# Mutating a minibinder against RlpA

The target is the probable endolytic peptidoglycan transglycosylase RlpA, from bacteria.

Target sequence: MPRLSAVLLASVVTASACGASALETRTGRASYYSDALAGRSTASGEPYDPGELTAATRDLPFDTRVRVTRVDTGESVVVRVNDRGPFGDRRRIIDLSRAAAERLHMIREGVIEVRVEILAED

Starting binder sequence: QKKLSKKDQKLFKKTYKKLKKIKKKYNLSDDEIKLLANALVNAYKKEEDVPDEEIDWFVEYIKEHYKNGKVSPEDLYKKINQ

This is the structural model for those sequences.
């Protein structure tokens, strides 16, 4: 597993409003998939479904659940990792499905600051 | 026409070298791995330093996609450069 050299490693265990424990917290930027990608393969082999709550990260195992919190509003959504990326901007740590981006009210802005909490498996 | 910066040339060479190691396994042509290496270079045009980990993650990304069936290198170029 590659090292996250640009991301502040935070091992803070915090009480979560949703009740799920967080194993790790990352901060950075989120964007979301273009509509043109609907139905195209993700790195996991699943087709991208814009209506499903999913995400791309560079290194988290597929099917990892993460809570993505929009920093300026405190709104959050839980997504499942099924893809890899983003690439090209080291501050972008996650790309969200359209449904997840809509939950965070980020469609017009395109890119937002987020906290990403890696959740324990069931 | 437009010359790649020294950082971009270094990133291209490192990426191409790593992709060449998986060329046969995934039945990729030299032109296809050049296109994929250029996709990463273009994605990182505004970054001054690209750690080797970013290249390794990209190579794994390519491997994961090709494991699941043939994918157009042009489509992957567009996906990572959105």
């Amino acid at each position: 597993m590659p090292r996250l050299s640009a991301v502040l490693l935070a091992s803070v265990v915090t009480a979560s409003a949703c009740g799920a424990s967080a194993l790790e917290t990352r901060t950075g930027r989120a964007s979301y998939y273009s509509d043109a990608l609907a139905g195209r393969s993700t790195a996991s082999g699943e087709p991208y479904d814009p209506g499903e709550l999913t995400a791309a990260t560079r290194d988290l195992p597929f099917d990892t659940r993460v809570r993505v919190t929009r920093v300026d509003t405190g709104e959050s959504v839980v997504v499942r990792v099924n893809d890899r990326g983003p690439f090209g901007d080291r501050r972008r740590i996650i790309d969200l499905s359209r449904a997840a981006a809509e939950r965070l009210h980020m469609i017009r802005e395109g890119v937002i600051e987020v906290r990403v909490e890696i959740l324990a498996e069931d | 026409q437009k010359k790649l910066s020294k950082k971009d040339q270094k990133l291209f060479k490192k990426t191409y070298k790593k992709l060449k190691k998986i060329k046969k396994k995934y039945n990729l042509s030299d032109d296809e791995i050049k296109l994929l290496a250029n996709a990463l270079v273009n994605a990182y045009k505004k970054e001054e330093d690209v750690p080797d980990e970013e290249i390794d993650w990209f190579v794994e990304y390519i491997k994961e996609h090709y494991k699941n069936g043939k994918v157009s290198p042009e489509d992957l170029y567009k996906k990572i450069n959105q």

Every structure and effect described here is computed, and none comes from a binding measurement.

## 1. What do A39L, E54D and V71M do to the interaction with the target?

Prediction: They loosen it greatly, and the starting design remains the reference, the best binder so far. Binder E54 forms a salt bridge with target R58, while binder A39 and V71 make no steady contact. Aspartate keeps the charge with less reach, but the mutant has no reliable pose, so the cause cannot be traced.

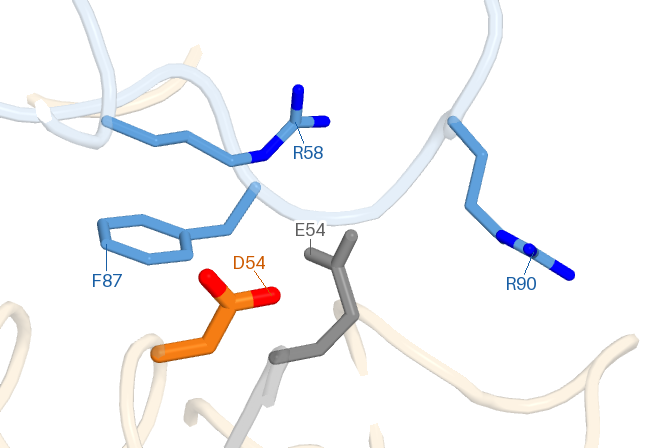
E54D on the reference pose near target R58, F87 and R90, with the old side chain gray, the new one orange and target residues blue. Only one of the repeated predictions is pictured each time, with dashes for its possible hydrogen bonds; the description keeps to bonds found in a majority of the models.

## 2. Say we engineer L35F, A43V and K78F into the binder: gain, loss or no real change?

Prediction: A large loss of binding, with no convincing complex. Of these binder positions only A43 reaches the target, grazing F87 and G88. A branched valine may crowd that spot, though the two new aromatic rings could also disturb the binder's helices.

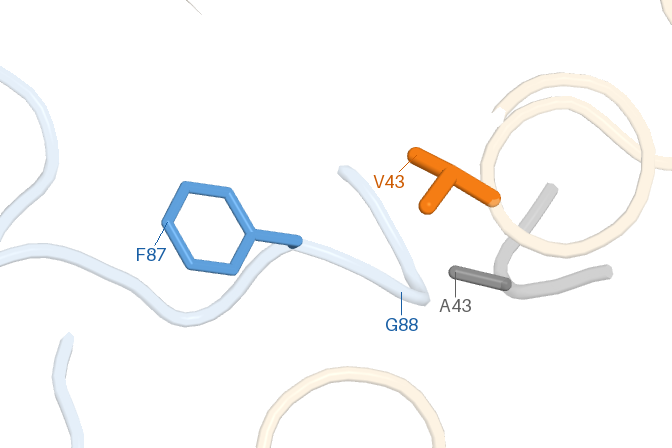
A43V beside target F87 and G88.

## 3. Is the P51M, E54V, W57F mutant likely to gain or lose affinity?

Prediction: It is likely to lose a great deal. In the reference, binder P51 rests against target R90, E54 pairs with target R58, and W57 lies against target R58 and D59. Removing a rigid proline, a charge and part of a broad ring together may undermine this patch, and the model cannot place the mutant with confidence.

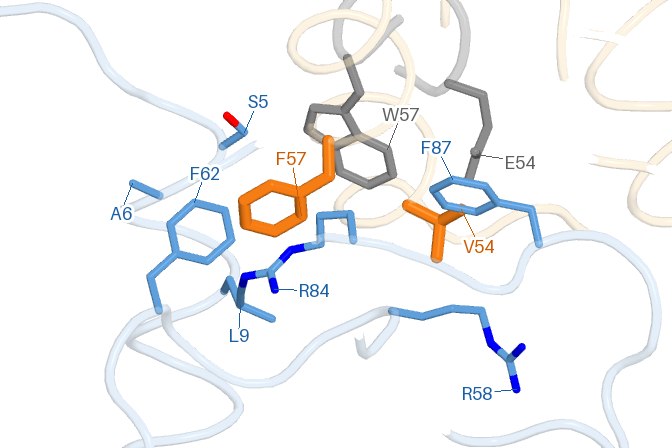
W57F and E54V, with target residues including R58, F62, R84 and F87.

## 4. Before L40H, E64L and N68D go on the order sheet, do they hurt binding?

Prediction: Yes, binding suffers badly, and no dependable pose emerges. Binder L40 sits against target F87, E64 against target A43 and F62, and N68 hydrogen-bonds to the backbone of target A43. Histidine may be too polar for the first contact, and aspartate lacks asparagine's hydrogen-bond donor, but neither effect is tested alone.

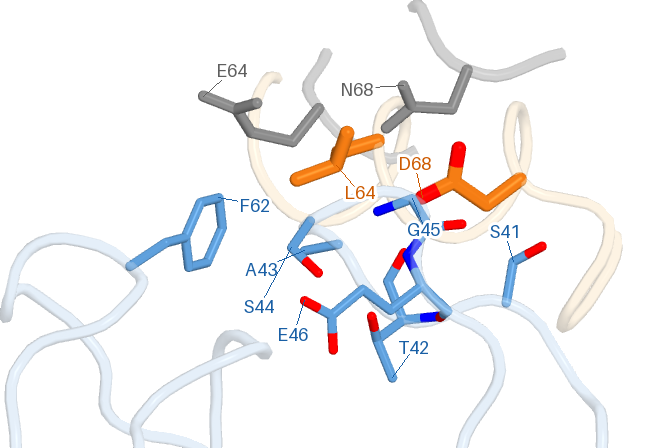
E64L and N68D on the reference pose, near target A43, G45 and F62.

## 5. Is the E47Q, W57I, H65S mutant worth pursuing for binding?

Prediction: No, it binds far worse, and its placement is uncertain. Neutralizing binder E47 should ease repulsion from target D89. However, W57I removes the ring lying on target R58 and D59, and H65S shortens a side chain touching target T42 and A43. Lost packing may outweigh any electrostatic relief.

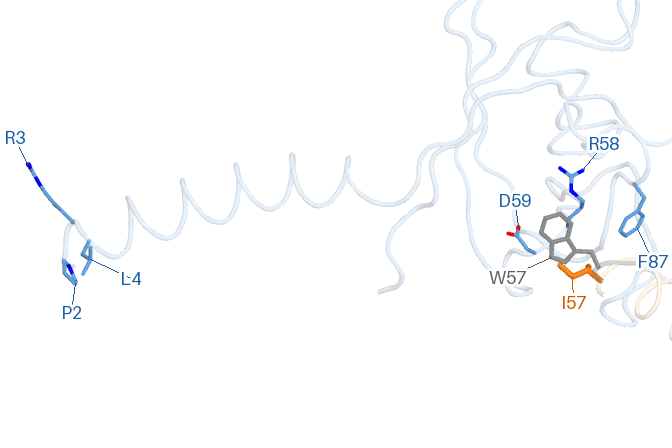
W57I, with target residues including R58, D59 and F87.

## 6. With A43I, K46D and W57E in the binder, is the complex more or less stable?

Prediction: Much less stable, with no clear binding geometry. Binder K46 has no steady contact, and A43I adds bulk beside target F87 and G88. Glutamate at binder position 57 could in principle pair with target R58, but it gives up tryptophan's flat surface and puts a negative charge near target D59.

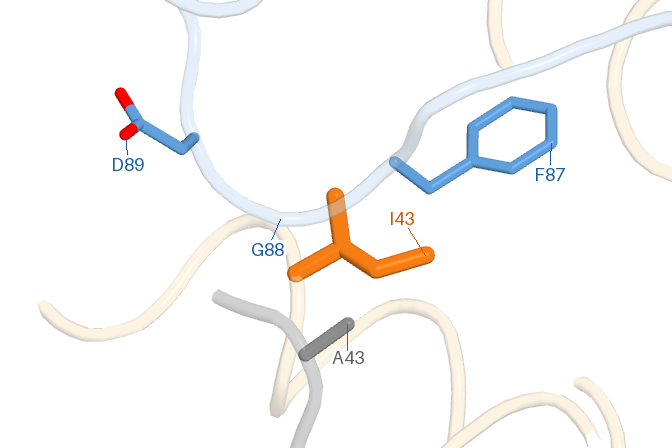
A43I on the reference pose, beside target F87, G88 and D89.

## 7. How do W57I, Y61M and N68P affect the interaction?

Prediction: They weaken it sharply, leaving no trustworthy pose. Binder W57 covers target R58, Y61 lies against target R84 and F87, and N68 bonds to the backbone of target A43. Aromatic rings pack well on arginine and phenylalanine, so losing two is plausibly costly. Proline also removes the hydrogen-bonding side chain and may distort the binder's third helix.

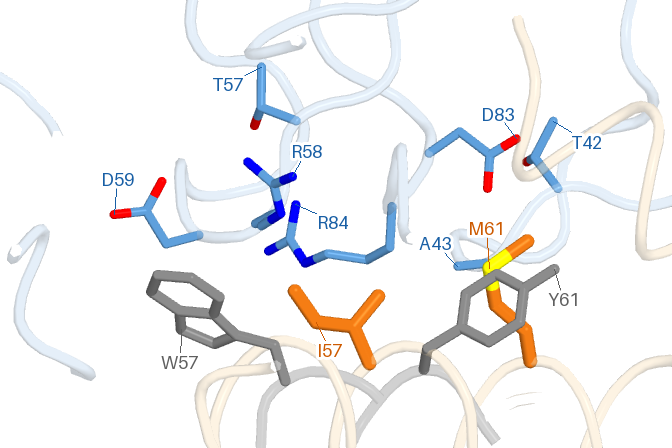
W57I and Y61M on the reference pose, near target R58, D59 and R84.

## 8. Suppose the binder carries Y44H, E47R and Q82K: does binding rise, fall or hold?

Prediction: It falls steeply, and the docking is unresolved. Binder Y44 packs against target F87 and G88 and hydrogen-bonds to the G88 backbone, which a shorter histidine may not reach. Arginine at binder position 47 could attract target D89 but repel target R90. Q82K replaces a hydrogen-bond partner of target S34.

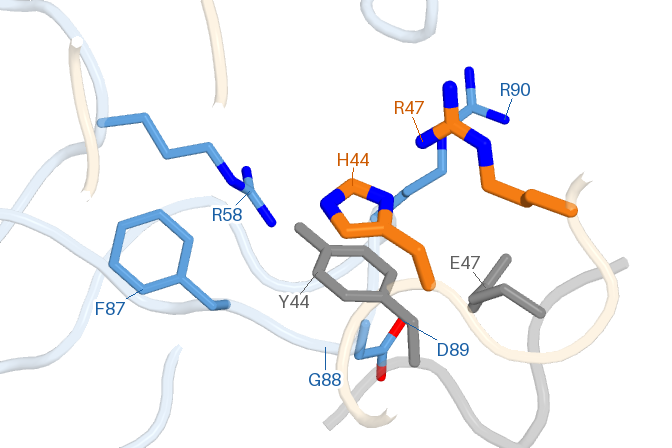
Y44H and E47R on the reference pose, near target F87, G88, D89 and R90.

## 9. Should Y44M, E47D and Y61D raise or lower affinity?

Prediction: They should lower it greatly, and the mutant finds no credible pose. Both binder tyrosines touch target F87, so their replacement probably strips much of its cover, and aspartate is a poor partner for a nonpolar ring. E47D meanwhile retains the negative charge near target D89.

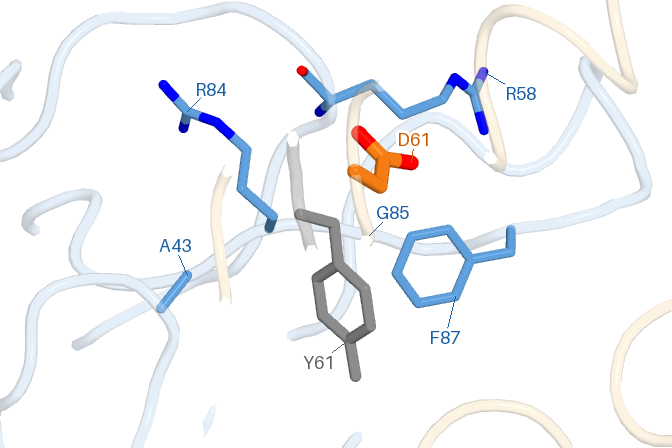
Y61D, with target A43, R58, R84, G85 and F87.

## 10. Would ordering A43V, E54R and Y61P cost any binding?

Prediction: Yes, a great deal, and the complex is poorly defined. E54R turns the binder's salt bridge with target R58 into a potential repulsion. Y61P removes the ring against target R84 and F87 and puts proline inside a helix, while A43V enlarges a residue beside target G88. Any of these could contribute.

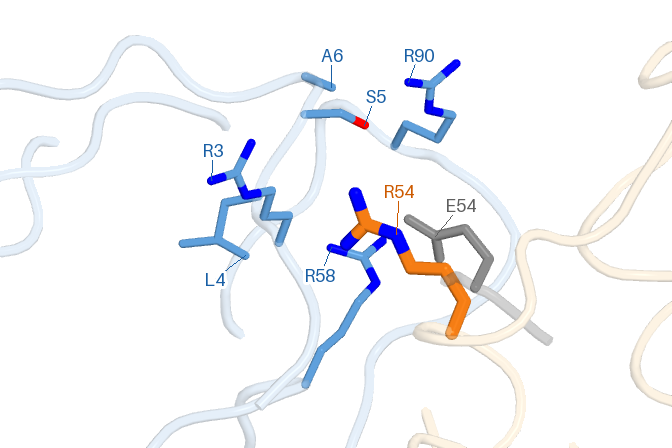
E54R on the reference pose, with target residues including R58 and R90.

## 11. Is there a binding case for L40V, E53S and E54L?

Prediction: No, this mutant binds much more weakly and cannot be placed reliably. Valine has less reach than binder L40, which touches target F87, and leucine cannot reproduce the salt bridge from binder E54 to target R58. Binder E53 has no steady contact. These changes look modest, and the contacts do not fully explain so large a drop.

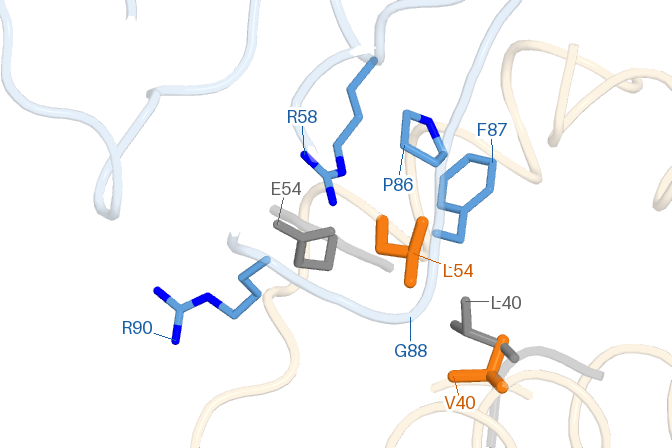
E54L and L40V on the reference pose, near target R58, F87 and R90.

## 12. Do L40I, A43Y and E64R stabilize or destabilize the complex?

Prediction: They destabilize it severely, with no settled arrangement. Binder L40 and A43 both border target F87, where altered branching and a much larger side chain may fit poorly. E64R also reverses the charge of a binder residue lying against target A43 and F62, on an arginine-rich face.

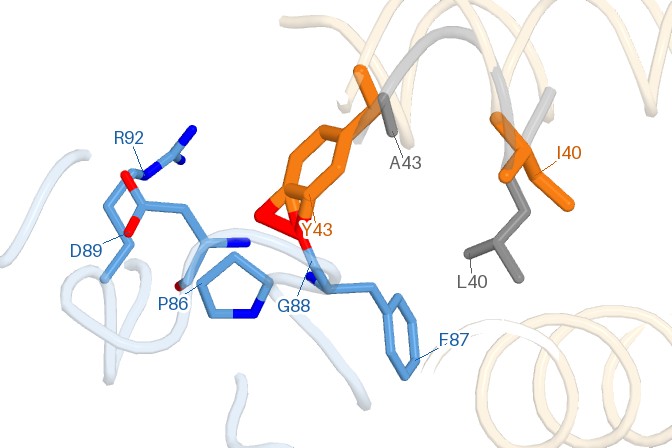
A43Y and L40I, with target P86, F87, G88, D89 and R92.

## 13. What happens to the interaction with E53L, E54Y and F58L?

Prediction: It becomes far looser, and the pose is doubtful. Binder F58 is another ring against target F87, and leucine keeps its nonpolar character without its flat face. E54Y removes the charge facing target R58, while binder E53 has no lasting contact to lose. The individual effects cannot be separated.

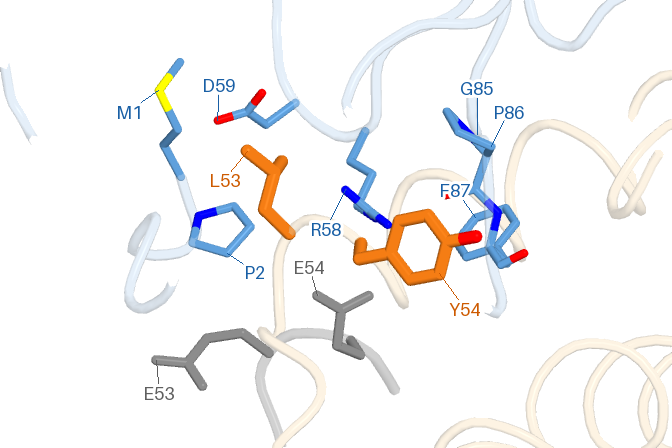
E54Y and E53L on the reference pose, with target residues including R58, D59 and F87.

## 14. Say we introduce Y44E, E64N and K79L: gain, loss or no change?

Prediction: A heavy loss of binding, without a well-defined complex. Binder K79 touches target L37 and forms a salt bridge with target D83, and leucine could preserve only the first contact. Y44E swaps a ring on target F87 for a charge, and E64N shortens the side chain against target F62. Both charge pairing and packing probably suffer.

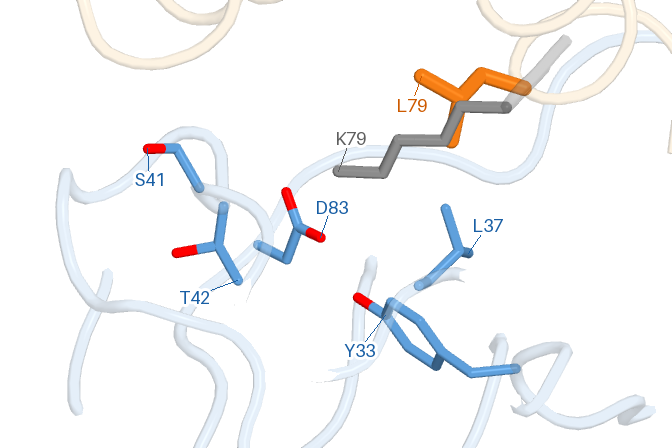
K79L on the reference pose, with target Y33, L37, S41, T42 and D83.

## 15. Is the H65S, K67L, V71M mutant likely to gain or lose affinity?

Prediction: It is likely to gain, and it becomes the reference with all three mutations. Binder H65 packed against target T42 and A43, whereas serine only brushes A43. Binder M71 lightly reaches target S41 and T42, where valine made no steady contact. Binder position 67 makes none before or after.

Elsewhere, binder E64 gains a salt bridge with target R84 but leaves target A43, and binder N68 meets target S44. Binder L40 loses target F87, and binder D49 loses its backbone hydrogen bond to target R90. The smaller serine and longer methionine may let the binder settle differently, but no mutation is isolated. H65S and V71M each appeared in a much weaker mutant, so their companions evidently matter.

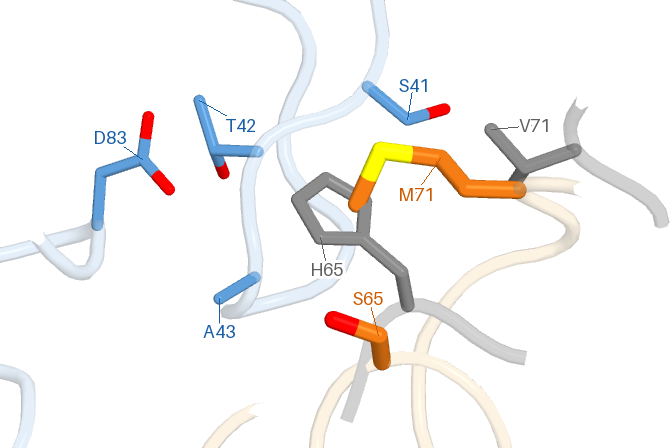
H65S and V71M, with target S41, T42, A43 and D83.

## 16. Before we order A43P, Y44F and Y61F, do they harm binding?

Prediction: Yes, severely, with no reliable pose, so the reference stays. Binder Y44 now lies against target F87 and G88, and binder Y61 against target A43, R84 and F87. Phenylalanine keeps both rings, so suspicion falls on the proline, which may distort the binder's second helix beside target F87. The missing hydroxyls cannot be ruled out.

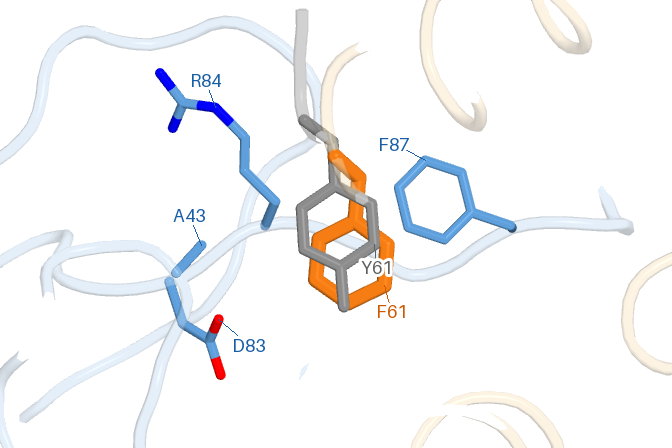
Y61F, with target A43, D83, R84 and F87.

## 17. Is the E32N, E54D, K79R mutant worth taking further for binding?

Prediction: Yes, it binds better, and all three mutations pass into the new reference. Binder K79 paired only with target D83. Arginine forms salt bridges with target D83 and D95, hydrogen-bonds to the backbone of target R84, and packs against target Y33 and F87. Its flat, charged tip can serve several partners at once, making it the likeliest source of the gain, though it is not tested alone.

Binder D54 gives up glutamate's salt bridges with target R58 and R90, so these appear dispensable here, and binder position 32 still has no steady contact. Binder W57 leaves target D59, gaining target F87 and a hydrogen bond to the backbone of target R58, while binder M71 settles against target T42. Binder Y44 loses target F87, and binder P51 loses target R90.

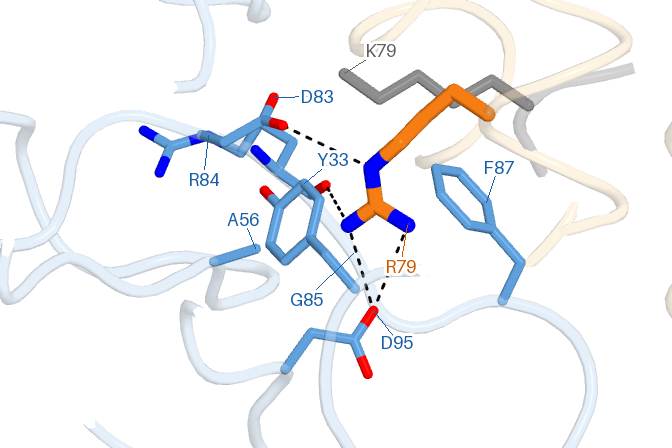
K79R, with target Y33, D83, R84, F87 and D95.

## 18. If A43V, W57E and R79K go in, is the complex more or less stable?

Prediction: Much less stable, with no convincing pose, and the reference is kept. Lysine probably cannot sustain binder R79's network with target Y33, D83, R84, F87 and D95. W57E removes the ring on target R58 and F87, and A43V adds bulk near target G88. Both also appeared in earlier weak mutants, so the reversion cannot take sole blame.

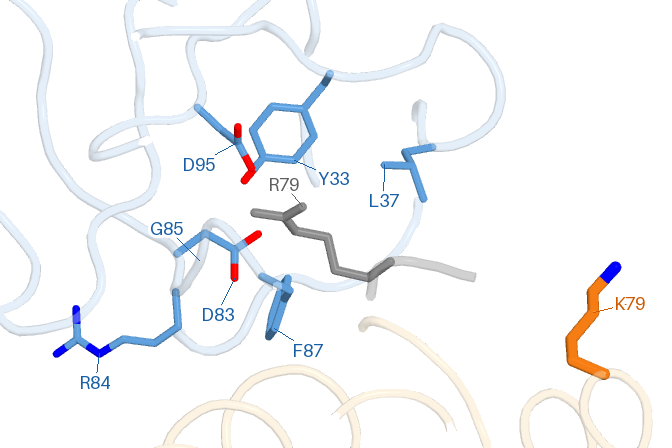
R79K on the reference pose, with target Y33, D83, R84, F87 and D95.

## What does this target want from a binder?

The best design is mutant 17, which carries E32N, E54D, H65S, K67L, V71M and K79R. It has a confidently modelled interface and is predicted to bind far better than the starting design.

Final binder sequence: QKKLSKKDQKLFKKTYKKLKKIKKKYNLSDDNIKLLANALVNAYKKEEDVPDEDIDWFVEYIKESYLNGKMSPEDLYKRINQ

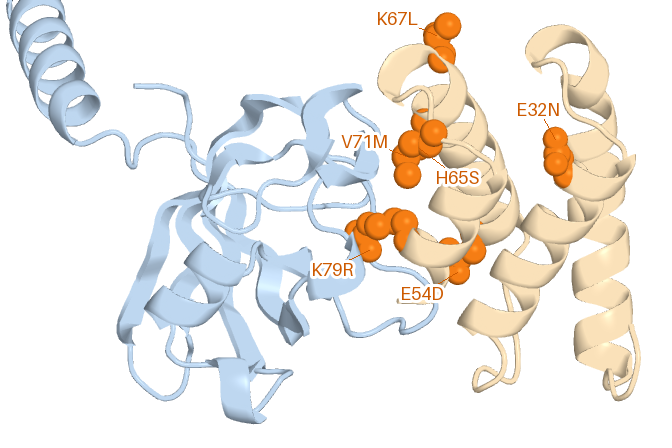
The whole final complex, with the target pale blue, the binder pale orange and side chains that differ from the start as orange spheres.

The predictions favor nonpolar cover for target F87, supplied by binder W57, Y61 and I80. The two rings also lie against target R58 and R84 respectively, and binder Y44 covers target G88. They also favor matched charges: arginine at binder position 79 for target D83 and D95, and acidic binder E64 and D75 for target R84 and R40.

Along target S41 to A43, the favored design has a small serine at binder position 65, a flexible methionine at 71 and a backbone hydrogen bond from G69. At the edge, binder K78 and Q82 touch target L37, and Q82 bonds to the backbone of target S34. Like charges remain between binder E47 and target D89, and between binder K78 and target R40.

The predictions discourage replacing binder Y44, W57 or Y61, enlarging binder A43, and putting proline into the helices. Since every mutant combines several mutations, these preferences describe combinations more firmly than single residues.